A nanobody against a VapC toxin

A surface that mixes carboxylates with nonpolar side chains poses a double problem. Its hydrophobic groups gain from being covered, while its acids pay for any water they lose unless a polar partner replaces it. The site considered here, formed by helices and loops of a bacterial VapC family toxin from a type II toxin-antitoxin system, is such a surface. All structures and binding effects described below come from computation, and none has been measured.

Target sequence: MSGFVLDASAVIAELFDEPGADAVHEAIESGATMSAVNAAEVAAKLGADGWADAEVPLVFDGIDIVPFDLPHALLSGRYRQTTRHLGLGLGDRACLAAACLSQQTALTADRAWRSLVIEGVEIICIR

Starting nanobody: QVQLQESGGGLVQAGGSLRLSCAASGNTLSEYITGWYRQAPGKEREFVAAILSTGRILYADSVKGRFTISRDNAKNTVYLQMNSLKPEDTAVYYCASIGREYWGQGTQVTVSS

A model of the two together, with the target as the first chain:
């Protein structure tokens, strides 16, 4: 079964029952992963929404968090030119790099990714 | 206006079981992250369990394997089945809609040795 790499928008969609939440839930049950950079984005969002520090880690239960090491960093940097016109930040590029290096599908709720073509990376937009 | 009401607390011997209920009015529980917290005297309130709108369930490590959270959408009610209770589970248990600042009044659980 192919695995998924989740960006922050996908995890947020599942947590708050946004369109596409069930697809993310199924991906998590299948052993989905997430870059530590995207986990930081989720943590920041939840902290801003008033979640206690002790609660935030629990939302990652069942999601394998991938370290952001030098190979991920360099590939994320390479993607800057390809994604600049869409306004995608480091977190988005980290997700794409993780998907590329693990040969897994990037799963996002960000509609801007519908027009994104990255060689060797399959992208599914859940809405 | 959302209101949450806990019930099912009481006194039980160590090793026993209790089932807590959280009935909601003014919302549909499936639209919110609903969970249980507990607070022993003099301690910080701590997370126990939650069920997401998708049905994904989160447990604190201290209760995994002993507690089970479930939801009955028709009754707009969330349940916490607590088995193999220990004296350290003694606390006031609160139902909450996580991230939304809606809290119940709490129900006391006391586990005697």
């Amino acid at each position: 079964m192919s695995g998924f790499v989740l960006d922050a928008s996908a995890v947020i969609a599942e947590l708050f029952d946004e369109p596409g939440a069930d697809a993310v839930h199924e991906a998590i049950e299948s052993g989905a992963t997430m870059s530590a950079v995207n986990a930081a984005e989720v943590a920041a969002k939840l902290g801003a929404d008033g979640w206690a520090d002790a609660e935030v880690p629990l939302v990652f239960d069942g999601i394998d968090i991938v370290p952001f090491d030098l190979p991920h960093a360099l590939l994320s940097g390479r993607y800057r030119q390809t994604t600049r016109h869409l306004g995608l930040g480091l977190g988005d590029r980290a997700c794409l790099a993780a998907a590329c290096l693990s040969q897994q599908t990037a799963l996002t709720a960000d509609r801007a990714w519908r027009s994104l073509v990255i060689e060797g990376v399959e992208i599914i937009c859940i809405r | 206006q959302v209101q949450l009401q806990e019930s099912g607390g009481g006194l039980v011997q160590a090793g026993g079981s209790l089932r807590l209920s959280c009935a909601a009015s003014g919302n549909t529980l499936s639209e919110y992250i609903t969970g249980w917290y507990r607070q022993a005297p003099g301690k910080e309130r701590e997370f126990v369990a939650a069920i997401l709108s998708t049905g994904r369930i989160l447990y604190a490590d201290s209760v995994k394997g002993r507690f089970t959270i479930s939801r009955d959408n028709a009754k707009n009610t969330v349940y916490l089945q607590m088995n193999s209770l220990k004296p350290e589970d003694t606390a006031v248990y609160y139902c909450a809609s996580i991230g939304r600042e809606y809290w119940g009044q709490g129900t006391q659980v006391t586990v005697s040795s």

Residues are numbered sequentially along each chain, with no antibody numbering scheme. Each step mutates the baseline, meaning the best design so far.

In the starting model, the binder's CDR2 lies across the target's E14, L15, D17, A21 and H25, and reaches I28, L58, V59 and D61. The binder's I33 and I98 touch target W51. From the framework, Y37 hydrogen-bonds to target E55, F47 rests on target L58, and K64 forms a salt bridge with target D61.

The first step is I98->T in CDR3, and the variant is predicted to perform worse than the baseline. Isoleucine lies against target W51, whereas the threonine variant cannot be placed with confidence. A smaller, more polar side chain is plausibly a poorer cover for the indole ring.

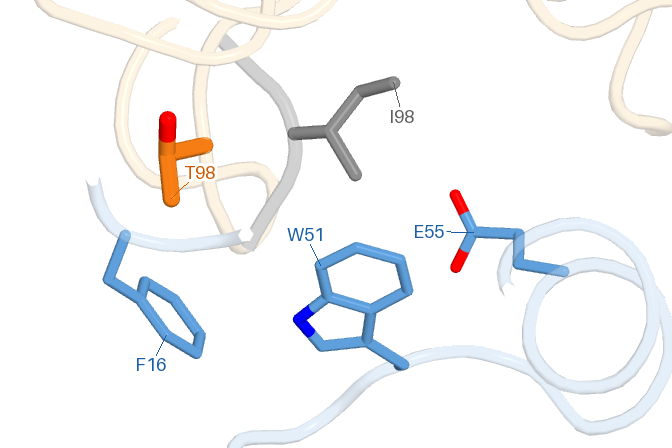
I98->T with target F16, W51 and E55; in the close-ups the old side chain is gray, the new one orange and target residues blue. These views use one predicted model apiece and draw its polar contacts as dashes; the discussion ignores those that don't recur across predictions.

Next comes G55->S in CDR2, which is predicted to reduce binding. The glycine only grazes target H25, and the variant has no reliable binding geometry. So slight a contact explains little, but the loop may need a backbone conformation that glycine adopts most easily.

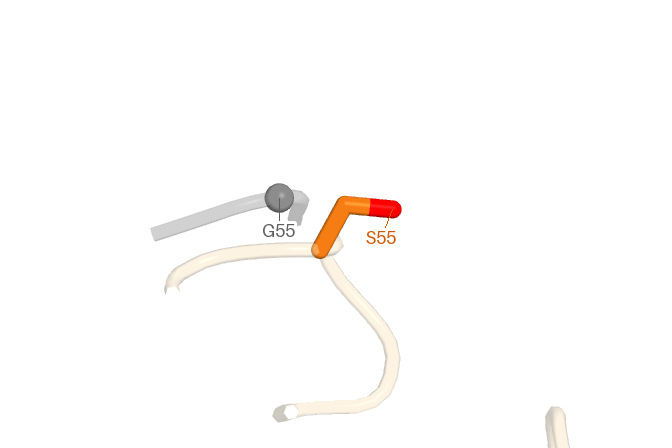
G55->S, with no target residue near enough to be drawn.

For I33->K in CDR1, the computed affinity holds about steady. Lysine keeps the contact with target W51, as its methylene chain allows, and adds a salt bridge to target E55. The binder's F47 also meets target E55, its S53 hydrogen-bonds to target D17, and its L58 reaches target V59. The cost of desolvating the charges may offset these gains, and the mutation is not kept.

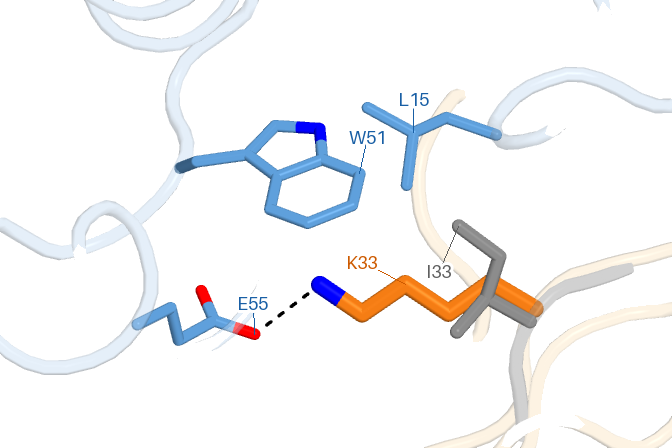
I33->K with target L15, W51 and E55.

The combination I33->L/G55->Q/R56->V likely makes a looser binder, by prediction. In the baseline, R56 of CDR2 forms a salt bridge with target E14, lies along target H25 and I28, and hydrogen-bonds to the backbone of target V59 and D61. Valine has neither the charge nor the reach for this. The variant's placement is uncertain, however, and the loss cannot be assigned to any one mutation.

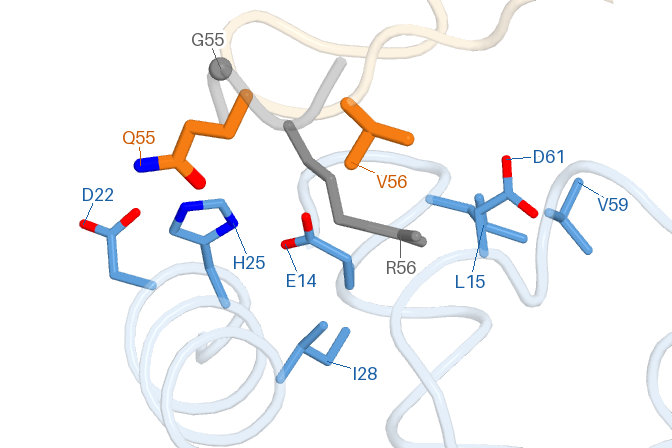
R56->V and G55->Q with target E14, L15, D22, H25, I28, V59 and D61.

The T54->W variant, altered in CDR2, is predicted to perform worse than the baseline. Threonine hydrogen-bonds to target E14 and nestles against it and target A21 and H25. No dependable complex emerges with tryptophan, whose large, rigid ring may not fit among them.

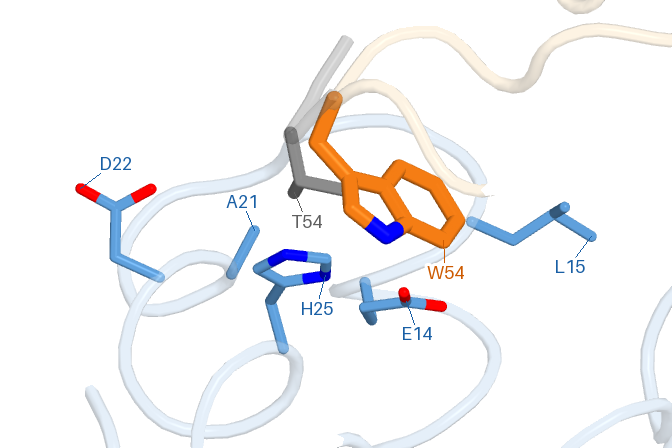
T54->W with target E14, L15, A21, D22 and H25.

R56->D is predicted to reduce binding. The variant's orientation is unresolved, but the chemistry suggests a cause: a short acid replaces the cation paired with target E14, and cannot donate arginine's hydrogen bonds to the target backbone.

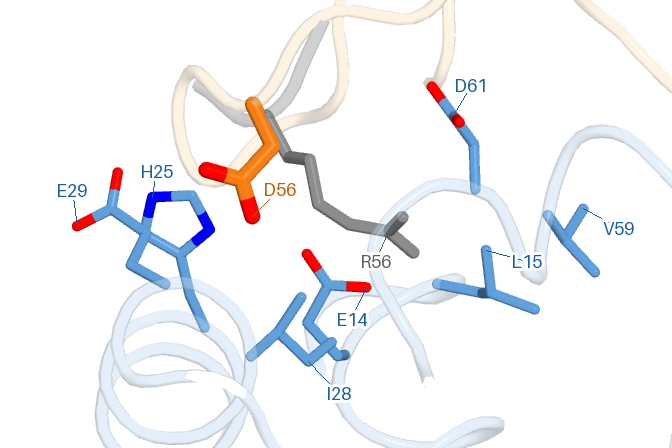
R56->D laid onto the earlier design's pose, with target E14, L15, H25, I28, E29, V59 and D61.

With L52->K in CDR2, the predicted affinity declines. Leucine makes a hydrophobic contact with target L15, and the lysine variant finds no convincing fit. Although acids are nearby, this particular spot may be too nonpolar for a charge.

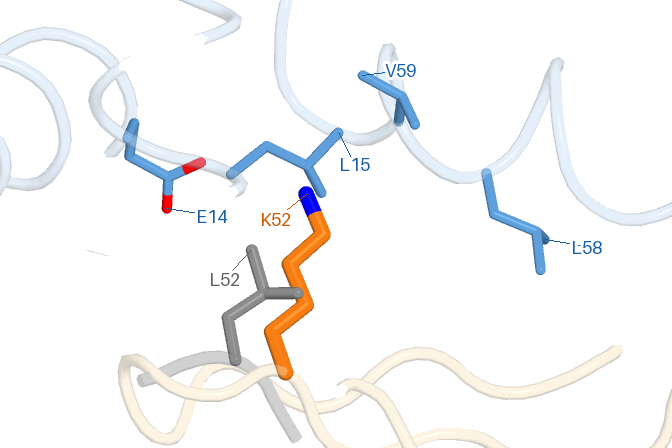
L52->K with target E14, L15, L58 and V59.

I33->K/Y59->M/R100->K is predicted to make a tighter binder, and it becomes the baseline. K33 again lies on target W51 and pairs with target E55, and the binder's F47, S53 and L58 gain the same contacts as before. In CDR2, M59 only brushes target L58, as the tyrosine did, while position 100 in CDR3 has no steady contact with either side chain. Since I33->K alone is neutral, one or both companions seem to matter, but the contacts do not show how.

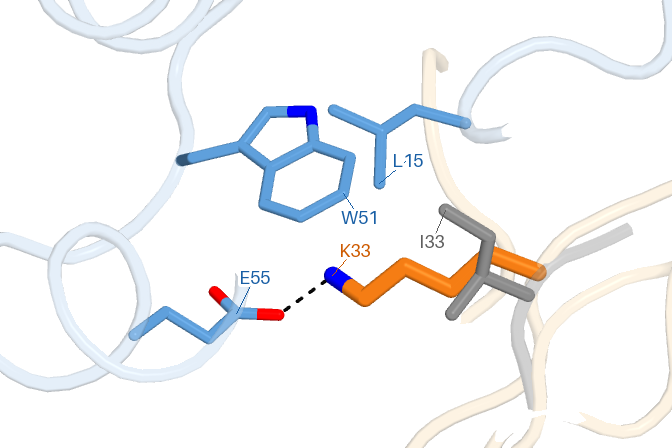
I33->K with target L15, W51 and E55.

The K33->T variant is predicted to perform worse than this baseline. Threonine gives up target W51 and E55, instead hydrogen-bonding to the backbone of target L15 and, through its own backbone, to target D17. The binder's K100 takes up a salt bridge with target E55, while its L52 and R56 settle against target L15 and E14, respectively. These gains apparently do not replace a side chain that serves both the ring and the acid.

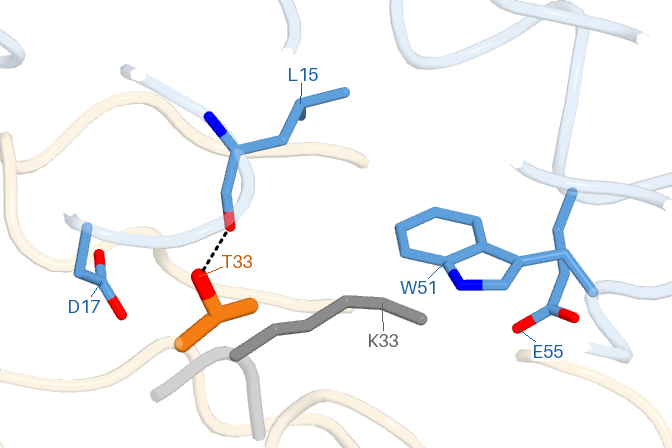
K33->T with target L15, D17, W51 and E55.

L52->K, now on the new baseline, is predicted to reduce binding sharply. Here the leucine makes only glancing contact with target E14 and L15, yet the lysine variant again lacks a credible position on the target. Lost packing alone seems too small a cause, and a poorly accommodated charge may contribute.

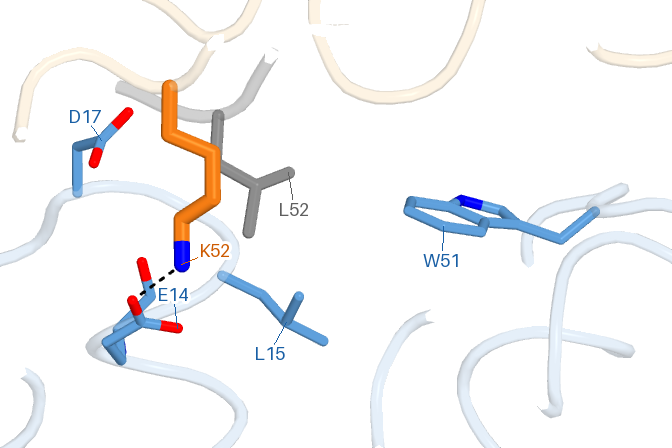
L52->K with target E14, L15, D17 and W51.

For S53->D in CDR2, the modelled affinity declines. Serine hydrogen-bonds to target D17, whereas aspartate stays against that residue and presents a like charge, so repulsion is the probable cause. The binder's K33 also loses its salt bridge to target E55, although its R56 gains packing on target E14.

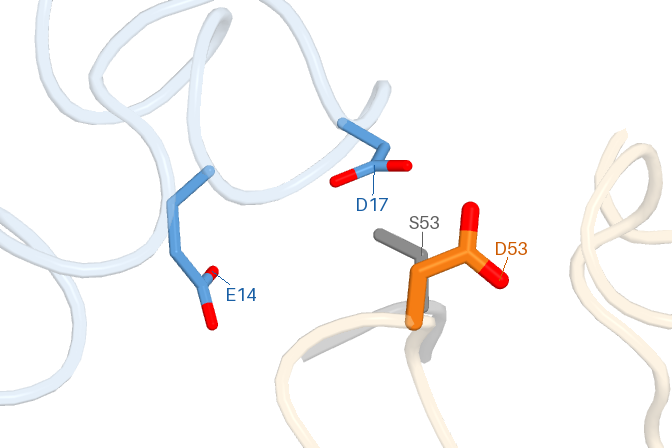
S53->D with target E14 and D17.

L52->P is expected to make a much looser binder. The light contacts with target E14 and L15 give way to an ill-defined complex. Proline removes a backbone NH and restricts the chain, which could distort the start of CDR2.

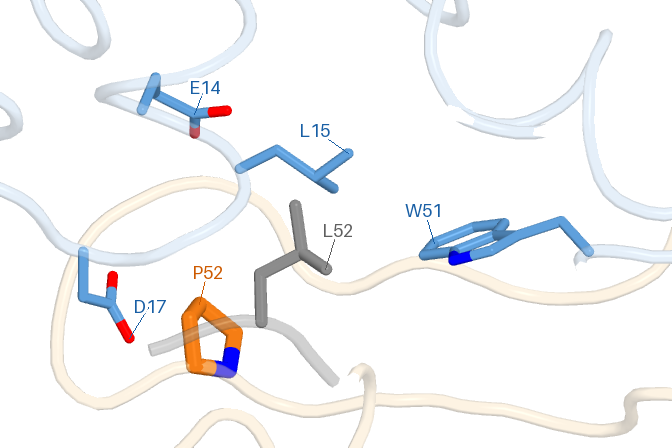
L52->P with target E14, L15, D17 and W51.

The K33->T/R56->Q/L58->V variant is predicted to perform far worse than the baseline, and no trustworthy arrangement is found for it. It removes the cations paired with target E55 and E14, and shortens the binder's CDR2 leucine that covers target L58 and V59. K33->T is unfavorable alone, but the shares of the other two are unknown.

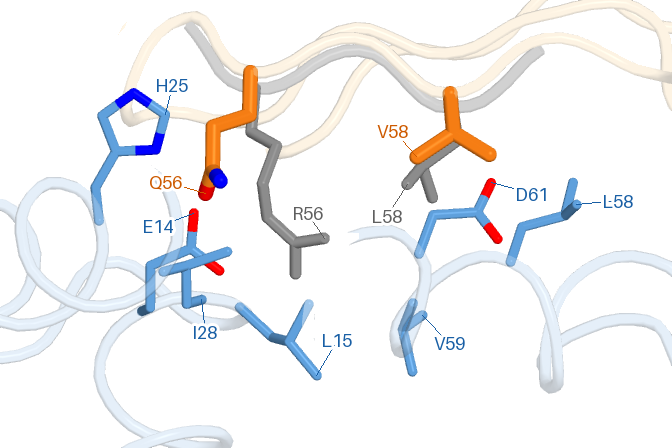
R56->Q and L58->V laid onto the earlier design's pose, with target E14, L15, H25, I28, L58, V59 and D61.

E31->D/R56->Y/I98->T is predicted to reduce binding greatly, and it leaves the docking in doubt. The binder's E31 in CDR1 scarcely reaches target D17, and its I98 has no persistent contact in this baseline. That makes the loss of the R56 salt bridge to target E14 the leading suspect, though the step does not isolate it.

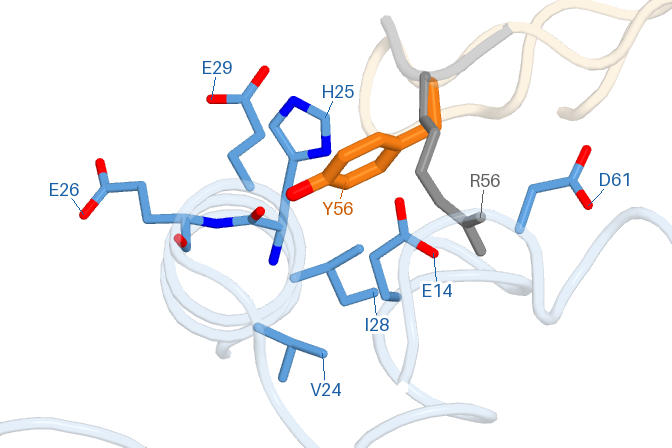
R56->Y laid onto the earlier design's pose, with target E14, V24, H25, E26, I28, E29 and D61.

For S53->P, the predicted affinity improves, and the mutation joins the baseline. Proline loses the hydrogen bond to target D17 but still rests against it. The binder's L52 now packs against target L15, its R56 lies closer along target E14, and its K100 forms a salt bridge with target E55. The ring may hold the loop in a shape that suits the site, without adding a repelling charge.

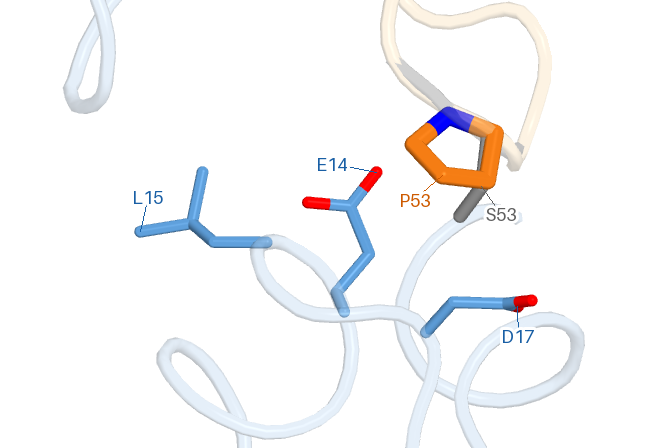
S53->P with target E14, L15 and D17.

K33->W is expected to make a much looser binder. Tryptophan contacts target L15, W51 and V59 and hydrogen-bonds to the backbone of target L15, but the salt bridge is gone and the nanobody shifts. The binder's Y37 and F47 lose their packing on target E55, and its L52 leaves target L15. New contacts from binder I98 to target E55 and from binder R56 to the backbone of target D61 do not compensate. The bulky ring seems to win its own contacts at its neighbors' expense.

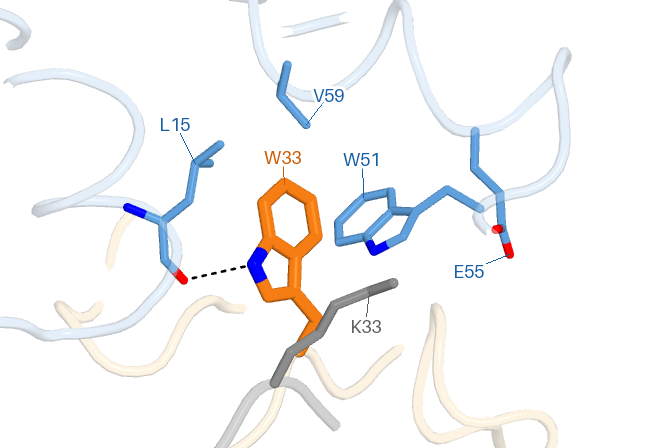
K33->W with target L15, W51, E55 and V59.

The L52->N variant is predicted to perform far worse than the baseline. Leucine lies against target L15, while asparagine yields no well-defined complex. Taken with lysine and proline, this suggests that the position needs a nonpolar side chain on an ordinary backbone, perhaps partly to support the loop.

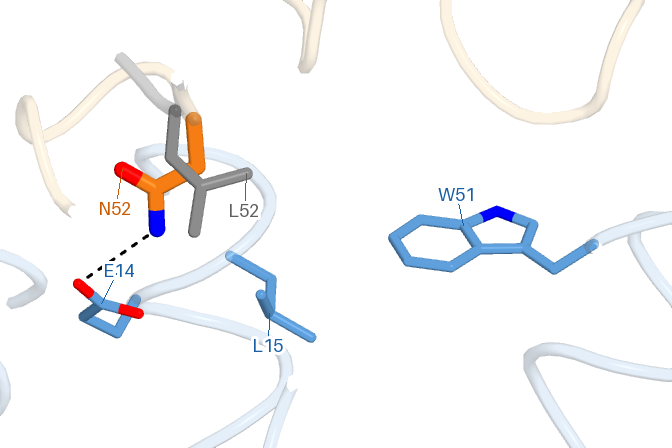
L52->N with target E14, L15 and W51.

G55->L is predicted to reduce binding severely. Leucine makes no lasting contact of its own. The binder's T54 comes away from target A21 and H25, and its R56 trades packing on target E14 for target V59. As with serine, a side chain here appears to disturb the loop.

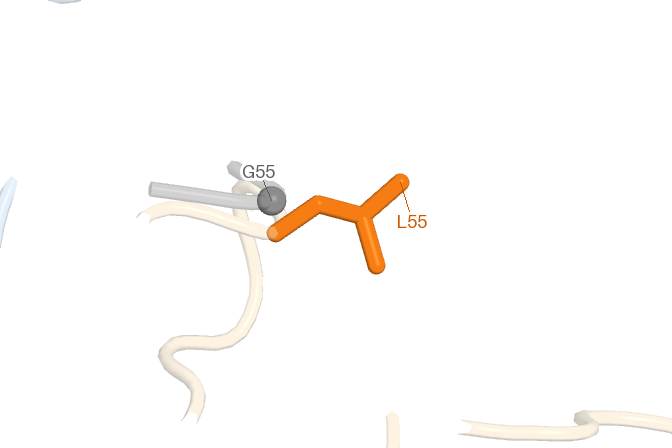
G55->L, with no target residue close enough to be shown.

For T54->L, the computed affinity improves, and the mutation is kept. Leucine gives up threonine's hydrogen bond and packing with target E14, retains target A21 and H25, and reaches target D17. The binder's L52 also loses its packing on target L15. A moderately sized, flexible hydrophobe may fill this space better than either threonine or tryptophan.

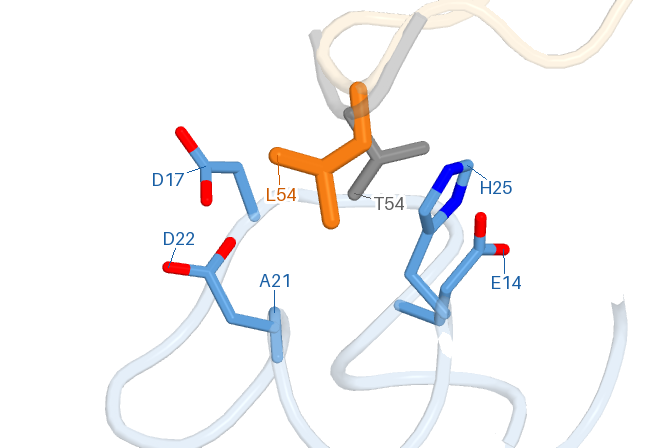
T54->L with target E14, D17, A21, D22 and H25.

This last variant is the best overall. It carries I33->K/S53->P/T54->L/Y59->M/R100->K, has a confidently modelled interface, and is predicted to bind far better than the starting nanobody.

Final nanobody: QVQLQESGGGLVQAGGSLRLSCAASGNTLSEYKTGWYRQAPGKEREFVAAILPLGRILMADSVKGRFTISRDNAKNTVYLQMNSLKPEDTAVYYCASIGKEYWGQGTQVTVSS

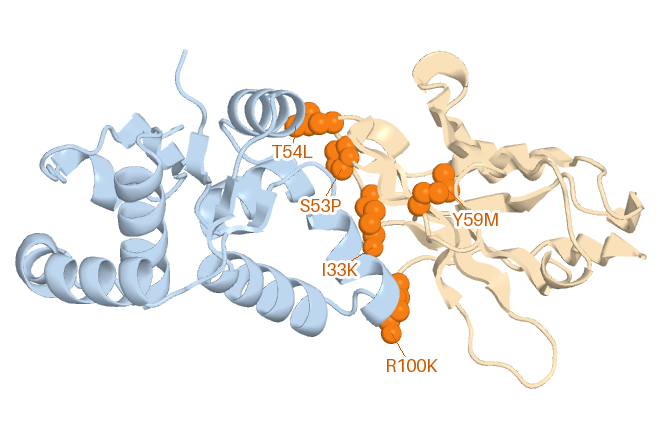
The final complex, with the target pale blue, the binder pale orange and the side chains that differ from the start as orange spheres.

For this target, the predictions favor long cations placed at specific acids: the binder's R56 at target E14, with its chain along target H25 and I28, and its K33 at target E55, with its chain on target W51. The binder's K64 pairs with target D61, its Y37 and F47 hold target E55, and its F47 and L58 cover the patch at target L58 and V59, though none of these is varied alone. Within CDR2, the predictions favor leucine at 52, proline at 53 against target D17, leucine at 54 over target A21 and H25, and glycine at 55. They disfavor acids at 53 or 56, tryptophan at 33 or 54, threonine at 33, polar residues or proline at 52, and side chains at 55.